# Minibinder substitutions against Peptidase M15 from Prevotella ruminicola

Target sequence: MWLEVLRKRYNERYGHAEPVVINSGYRSPQLNRKVGGEPTSNHLTGCAADIRVYGKEQLLRYATILLDYADETHQDFDELLMEKNRHNKPWLHFAVRPQGNRRKTDFMVV

Starting binder: MSKKKKSIISKFIDKTWKIIDKYKDTPYEDELEEKLFNVLVPLIILPNKDSKKILKIKDEKKAKKLEKKASKEYAKEYKKELKKILKEVLK

The predicted pose of the binder on its target:
């Protein structure tokens, strides 16, 4: 639902016809430890998606579309994290829980 | 009302990349993108803090008034930083 709104709005607003691509969703505990994930990671429960973005422009536009949708619909998400690795490759981490959503929003190098 | 889908922050992003695209394939492009990205990131994060407070306000008139006030502050900050960066990079 959130990701279909993201896809539709991004494509309509910016003249594209592309999918929203998920680089990472559910992680097993073994994989989560291997990639340095937190023991309480939303990936462990399948509540998180690492969304592929092409550059800073798409990163910010995706983040803003999701934030606007949350505000319009009076919904909370748990995490919206603009992340990049040490090779300067960005992605958007987005998580929604069944309950206890925190609206944690940040930018971080991971 | 149903057509109110685009926030002021989204408009800042659009204006920013319209400007950056003017300098595509010039020596200025990368520096403009980096500096303007650093202006936009806080403007995305900080409004979400305000939204958390505003969403808890039951009085719709009060909530709308606070949202407007916050938007005016973000517009002032964006305009100031944009002008500064354009002057710094393009001089």
């Amino acid at each position: 639902m959130w990701l279909e709104v993201l896809r539709k709005r991004y494509n309509e607003r910016y003249g594209h016809a592309e999918p929203v691509v998920i680089n990472s969703g559910y992680r097993s505990p073994q994989l989560n430890r291997k990639v340095g994930g937190e023991p309480t990671s939303n990936h462990l429960t399948g509540c998180a998606a690492d969304i592929r973005v092409y550059g800073k422009e798409q990163l910010l536009r995706y983040a803003t579309i999701l934030l606007d949708y949350a505000d319009e619909t009076h919904q909370d998400f748990d995490e919206l994290l603009m992340e990049k690795n040490r090779h300067n490759k960005p992605w958007l981490h987005f998580a929604v829980r069944p309950q206890g959503n925190r609206r944690k929003t940040d930018f971080m190098v991971v | 009302m149903s057509k109110k889908k685009k926030s002021i922050i989204s408009k800042f992003i659009d204006k920013t990349w319209k400007i950056i695209d003017k300098y595509k394939d010039t020596p200025y492009e990368d520096e403009l993108e980096e500096k303007l990205f650093n202006v936009l990131v806080p403007l995305i994060i900080l409004p979400n803090k305000d939204s958390k407070k505003i969403l808890k306000i039951k009085d719709e008139k009060k909530a709308k008034k606070l949202e407007k006030k916050a938007s005016k502050e973000y517009a002032k900050e964006y305009k100031k930083e944009l002008k500064k960066i354009l002057k710094e990079v393009l001089k």

All structures and outcomes were computed, not measured, with each sequence change judged from a prediction of the interface.

## The acidic patch and the first helix

The mutant S2N+S10T+P47R+S51R ranked better than the starting binder and became the running best. In the binder's second helix, R47 formed salt bridges with target D68 and D71, where proline had made no steady contact, and R51 replaced a hydrogen bond to D71 with packing and a salt bridge. In its first helix, T10 gained a hydrogen bond to target D68. Complementing these acids plausibly helped, although no substitution was isolated.

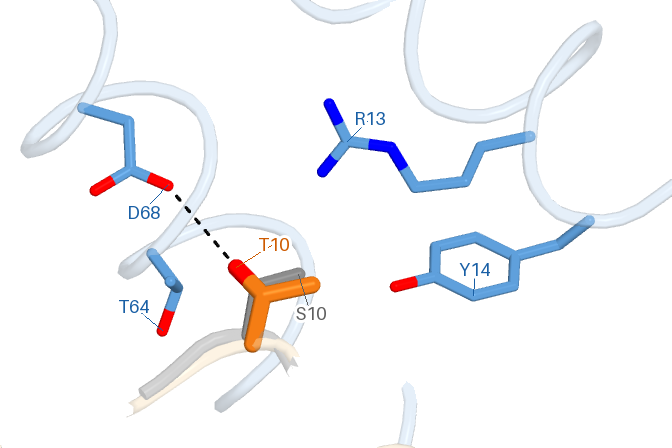
S10T beside target R13, Y14, T64 and D68, with the old side chain gray, the new one orange and target residues blue. These views use one predicted model apiece and draw its polar contacts as dashes; a bond that most other predictions lack is treated as absent in the text.

With I13V+W17M+T26S+E29G, predicted binding was essentially unchanged. In the first helix, V13 kept target L60 but lost R61 and T64, while M17 kept target E57 and exchanged K56 and L60 for R61. Smaller hydrophobic side chains thus appeared acceptable here. The other substitutions made no steady contact.

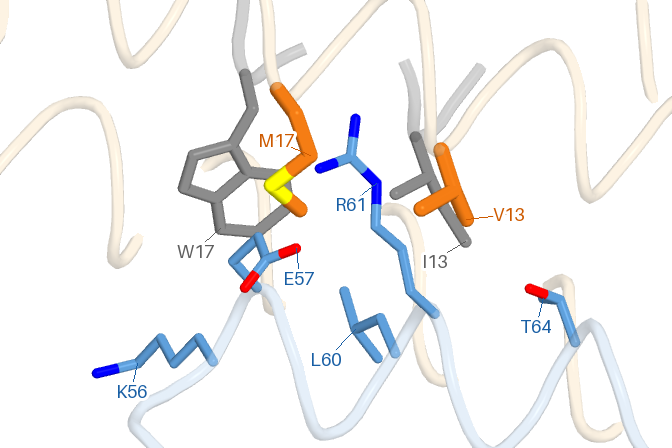
W17M and I13V beside target K56, E57, L60, R61 and T64.

## The hydrophobic centre and its borders

M1I+D14E+F37K+N48Y was a far poorer predicted binder than the running best. In the second helix, K37 lost phenylalanine's packing on target L59, L60 and F107 and brought a like charge near K84. Y48 reached target F77 but lost its contacts with T105, and E14 lacked aspartate's salt bridge to target R61. Any of these could have contributed.

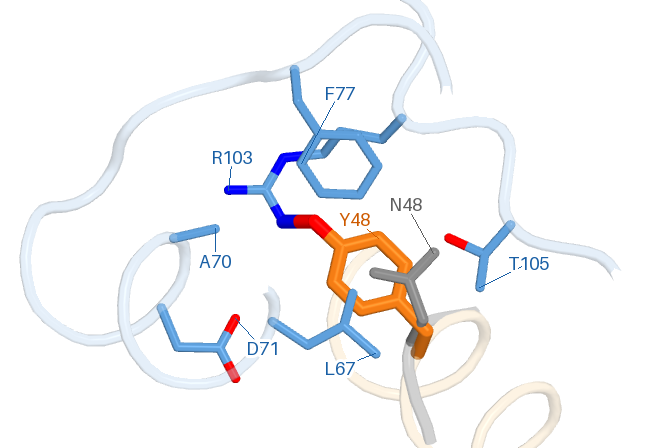
N48Y beside target L67, A70, D71, F77, R103 and T105.

The modelled interface deteriorated with I9V+F37Q+I45R+L55F. Polar Q37 no longer packed on target L59 or L60. Further along the second helix, R45 gained a salt bridge to target D106 but lost isoleucine's packing on M82. The added charge pair may not have compensated for the reduced hydrophobic contact.

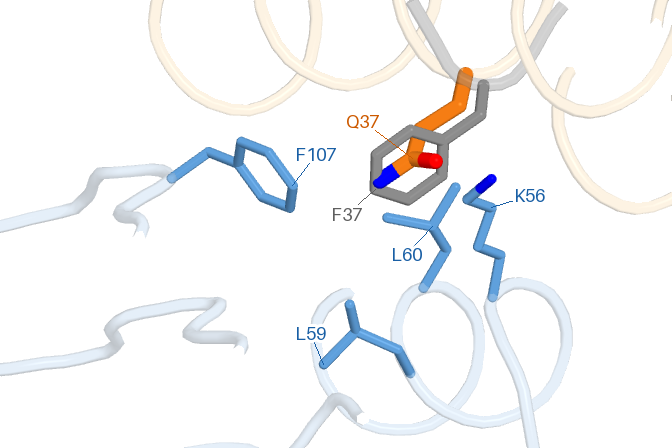
F37Q beside target K56, L59, L60 and F107.

S7A+F37Y+R47Q+N48D ranked level with the running best. Y37 retained all of phenylalanine's partners. A7 lost a hydrogen bond to target D68 and Q47 lost arginine's salt bridges, whereas D48 gained one with target R103, so gains and losses may have cancelled.

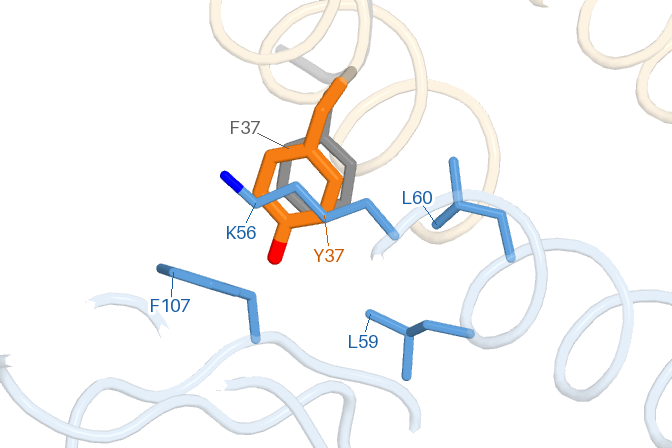
F37Y beside target K56, L59, L60 and F107.

I13R+D14E+R51F+L55F was predicted to bind much more weakly. R13 gave up isoleucine's packing on target L60, R61 and T64, and E14 lost both the hydrogen bond to target Y14 and the salt bridge to R61. F51 still touched target D71 but could not pair with its charge. The loosened first helix was a plausible cause, with arginine poorly suited to a site between leucine and another arginine.

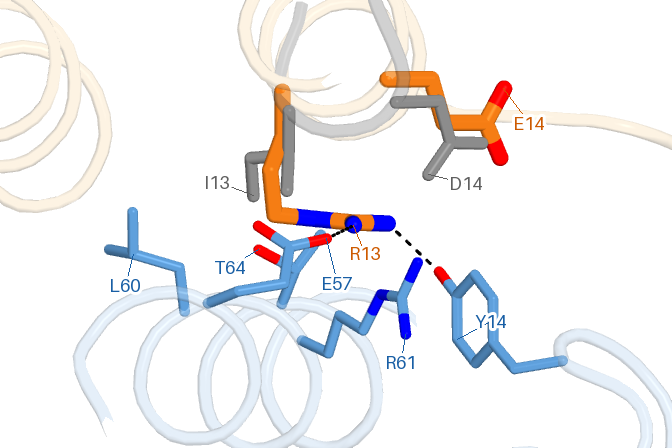
I13R and D14E beside target Y14, E57, L60, R61 and T64.

For L40V+I44L+R51A+K52V, all in the second helix, the modelled interface neither improved nor deteriorated appreciably. V40 still packed on target L60, while L44 kept target M82 and traded L60 for L67. A51 lost the salt bridge to target D71 and V52 the hydrogen bond to the target R102 backbone, suggesting that neither was essential.

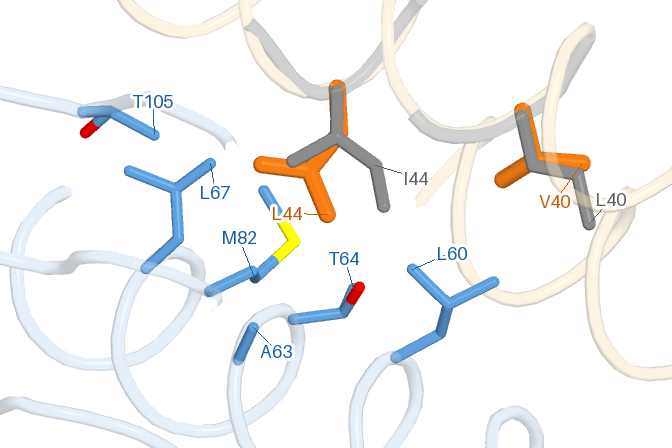
I44L and L40V beside target L60, A63, T64, L67, M82 and T105.

K4L+F37L+I45Q+R51A was a comparable predicted binder to the running best. L37 lost target L59 and F107 but kept a hydrophobic group against K56 and L60. Q45 replaced packing with hydrogen bonds to target D106 and the T105 backbone, which possibly offset the loss. Removing arginine from binder position 51 was again tolerated.

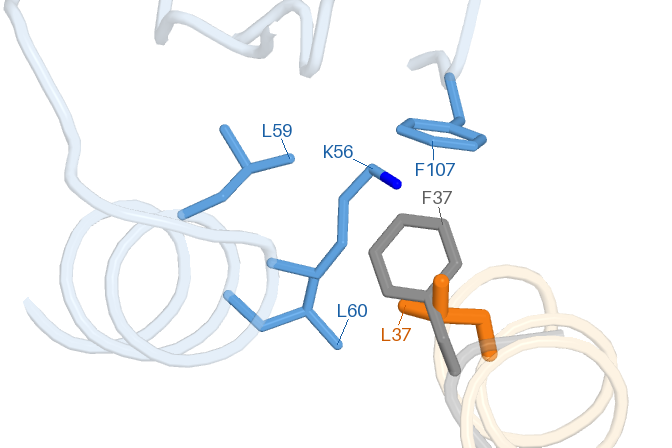
F37L beside target K56, L59, L60 and F107.

M1Y+E33K+V41Y+I44L ranked far worse than the running best. In the second helix, K33 withdrew from the similarly charged target K56. Y41 added contacts with target L59 and L60, but binder F37 lost L59 and binder W17 lost K56 and L60. Because I44L had been tolerated earlier, crowding by the tyrosine or the charge reversal seemed the likelier explanation.

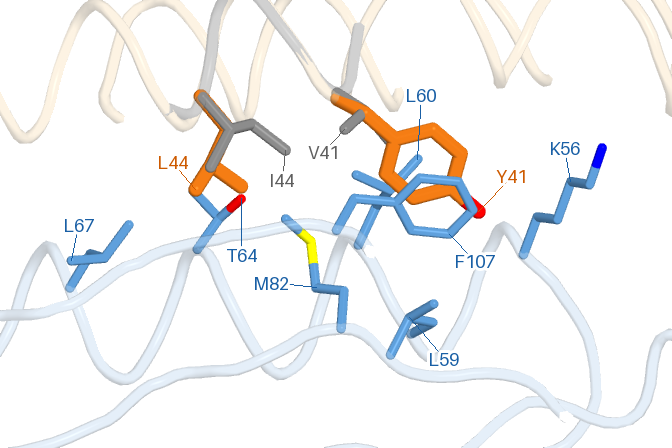
I44L and V41Y beside target K56, L59, L60, T64, L67, M82 and F107.

I9V+F37Y+I45R+K52F was expected to be a much weaker binder. Y37 again preserved its site's contacts, but V9 only grazed target T64. R45 left target M82, T105 and D106 for F107 without forming a salt bridge, and F52 lost the hydrogen bond to the target R102 backbone. Binder V41 also lost target M82, so disrupted packing around that methionine may have mattered.

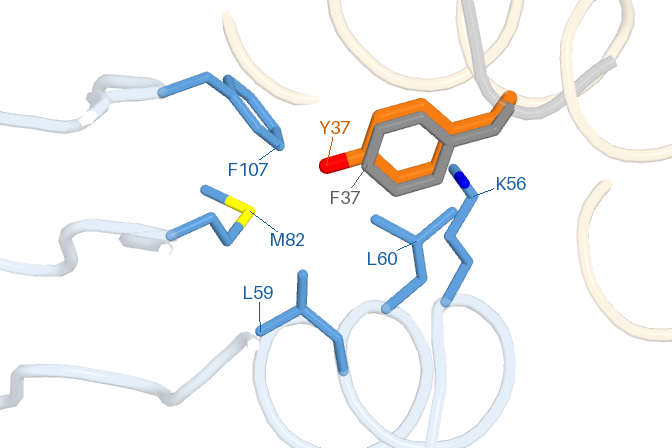
F37Y beside target K56, L59, L60, M82 and F107.

The modelled interface deteriorated sharply with I9L+F37Y+L40Y+R47M. L9 and Y40 kept their respective contacts with target T64 and L60, while Y37 lost target F107 and M47 lost the salt bridges. Neighbouring binder residues I44 and I45 lost target L60 and M82, respectively, suggesting that the ring at position 40 disturbed the fit.

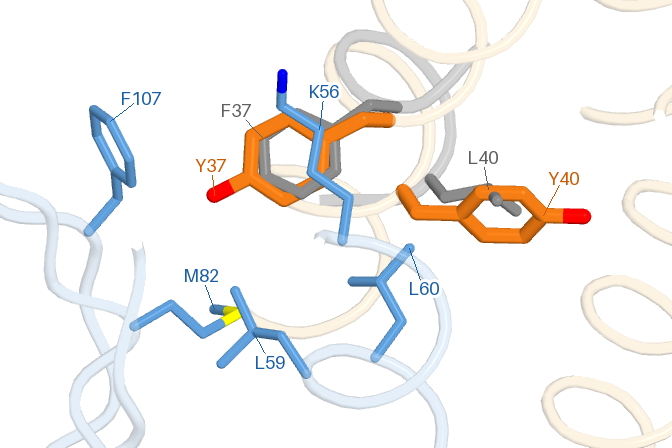
F37Y and L40Y beside target K56, L59, L60, M82 and F107.

For E33Y+L40Y+I45R+R47K, predicted binding was much weaker. Y40 added packing on target M82 and a hydrogen bond to T64, R45 paired with target D106, and K47 kept the salt bridge to target D71 but not D68. Meanwhile, binder I13 lost target R61 and T64. The bulkier second helix may have displaced the first.

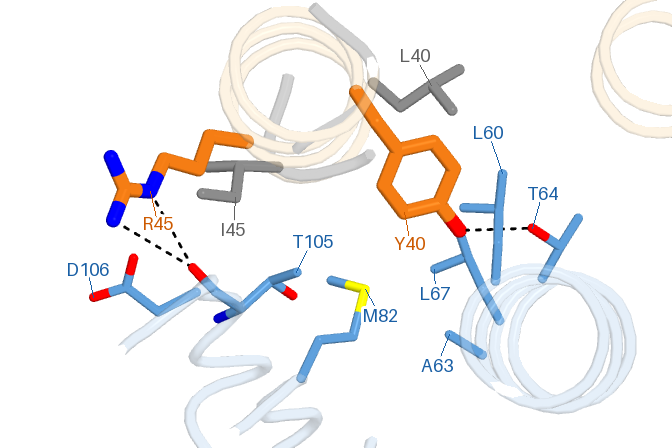
I45R and L40Y beside target L60, A63, T64, L67, M82, T105 and D106, with the old binder overlaid on the new pose.

## The edge around target R103 and T105

M1V+F37Y+N48F+K52R proved a far poorer predicted binder. Like the earlier tyrosine, F48 reached target F77, but it lost asparagine's hydrogen bonds to R103 and T105. R52 lost the hydrogen bond to the target R102 backbone, and binder R47 lost its salt bridge to target D71. With Y37 keeping its contacts, an oversized residue at position 48 was a plausible cause.

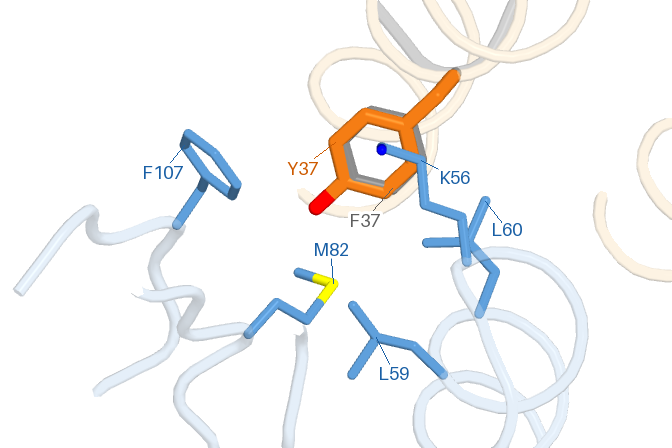
F37Y beside target K56, L59, L60, M82 and F107.

K4E+F37M+N48K+R51V ranked worse than the running best, although E4, in the N-terminal loop, gained a salt bridge to target R13. M37 lost target L59 and F107, and V51 lost the salt bridge to target D71, but similar losses had been tolerated before. K48 may have mattered more, since it lost target L67 and the hydrogen bond to T105 while placing a positive charge beside R103.

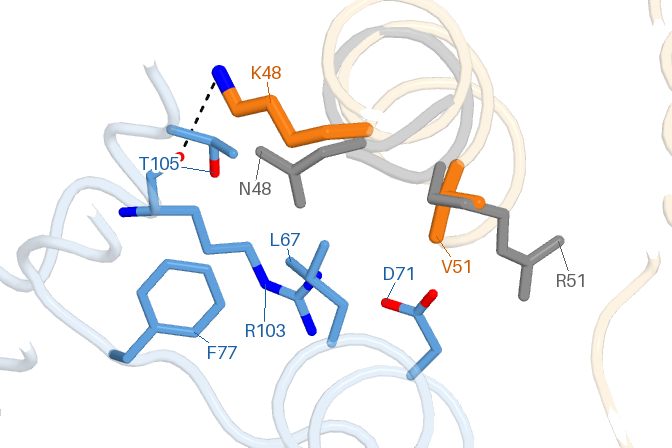
N48K and R51V beside target L67, D71, F77, R103 and T105.

## Packing across both contact helices

I13V+W17F+N48A+K68E was predicted to bind more tightly and became the running best. V13 packed only on target L60, F17 kept target E57 and L60 but lost K56, and A48 retained just the packing on target T105. Binder E68, in the third helix, made no steady contact. Smaller side chains may have let the helices settle differently, as binder T10 and I44 gained target T64, but the contacts did not clearly explain the improvement.

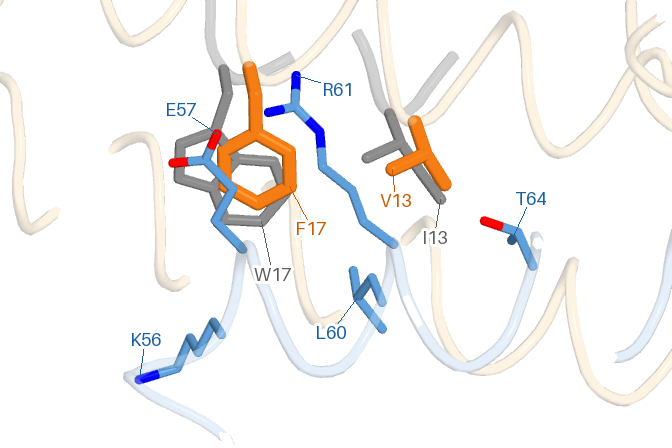
W17F and I13V beside target K56, E57, L60, R61 and T64.

Relative to this new running best, N2K+K4W+E33W+F37W was expected to be a weaker binder. W37 kept phenylalanine's partners, and W33 extended its packing from target K56 to E57 and L60. However, W4 lost lysine's salt bridge to target E12, and binder V41 lost target M82. The larger rings may have crowded the centre.

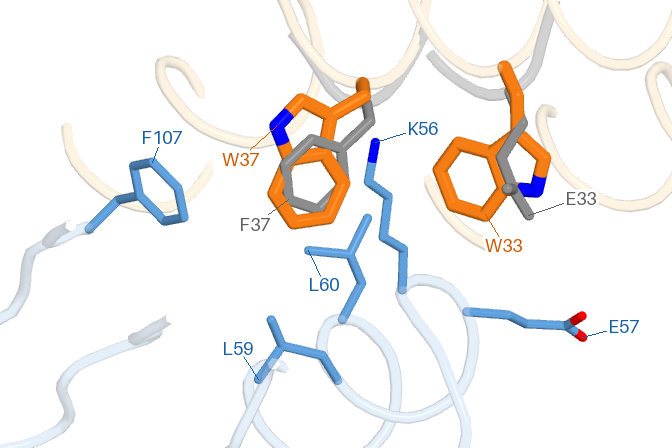
F37W and E33W beside target K56, E57, L59, L60 and F107.

V13F+D14E+F37I+A48K ranked far worse. The model could not place this binder reliably, so its contacts could not be interpreted. The substitutions altered residues that had engaged target L60, Y14, R61, F107 and T105, and both E14 and K48 had appeared in earlier, poorer predicted binders.

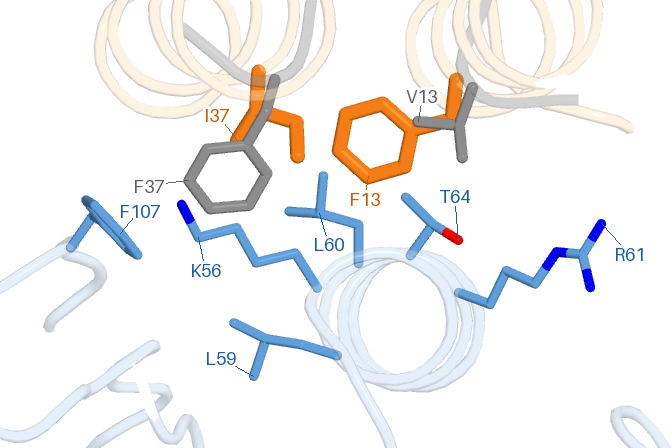
F37I and V13F beside target K56, L59, L60, R61, T64 and F107.

With I9N+E34A+V41A+R47P, the modelled interface deteriorated markedly. A34 and P47 removed salt bridges to target K56 and D71, respectively, and proline may also have strained the second helix. A41 still touched target M82 and F107, though with a smaller hydrophobic surface. The binder's N-terminal loop also lost packing on target R9 and R13.

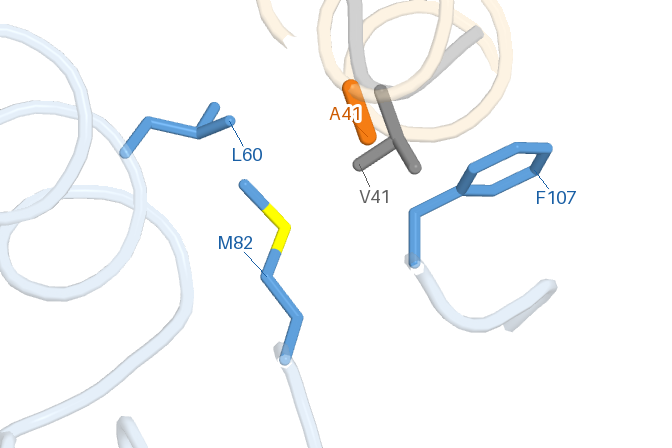
V41A beside target L60, M82 and F107.

## The resulting complex

The best design overall carried S2N+S10T+P47R+S51R and I13V+W17F+N48A+K68E. It ranked far better than the starting binder, and its interface was predicted with confidence.

Final binder: MNKKKKSIITKFVDKTFKIIDKYKDTPYEDELEEKLFNVLVPLIILRAKDRKKILKIKDEKKAKKLEEKASKEYAKEYKKELKKILKEVLK

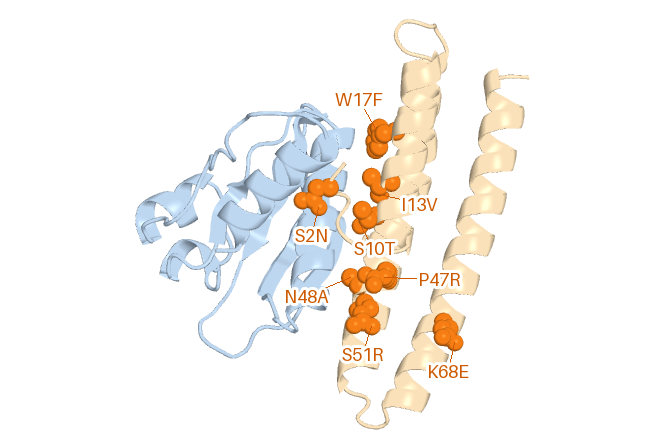
The final complex, with the target pale blue, the binder pale orange and side chains differing from the start shown as orange spheres.

## What the predictions favored

The predictions favored a closely fitted hydrophobic face against target L59, L60, T64, M82 and F107, supplied by binder V13, F17, F37, L40, V41, I44 and I45. Position 37 suited phenylalanine, with leucine and, in one combination, tyrosine tolerated. Position 48, facing target T105, suited alanine, asparagine or aspartate.

Around this face, the favored design paired binder D14 with target Y14 and R61, and binder E34 with target K56. Binder S7 and T10 hydrogen-bonded to target D68, while binder R47 and R51 paired with target D71, although each arginine could be replaced in some combinations.

Every mutant with an aromatic residue at binder position 13, 33, 40, 41 or 48, a positive charge at 13, 33, 37, 45 or 48, or glutamate at 14 ranked worse. Because substitutions always came in groups, these remained associations, but the predictions favored avoiding them and preserving the fit of both helices over adding bulk for extra contacts.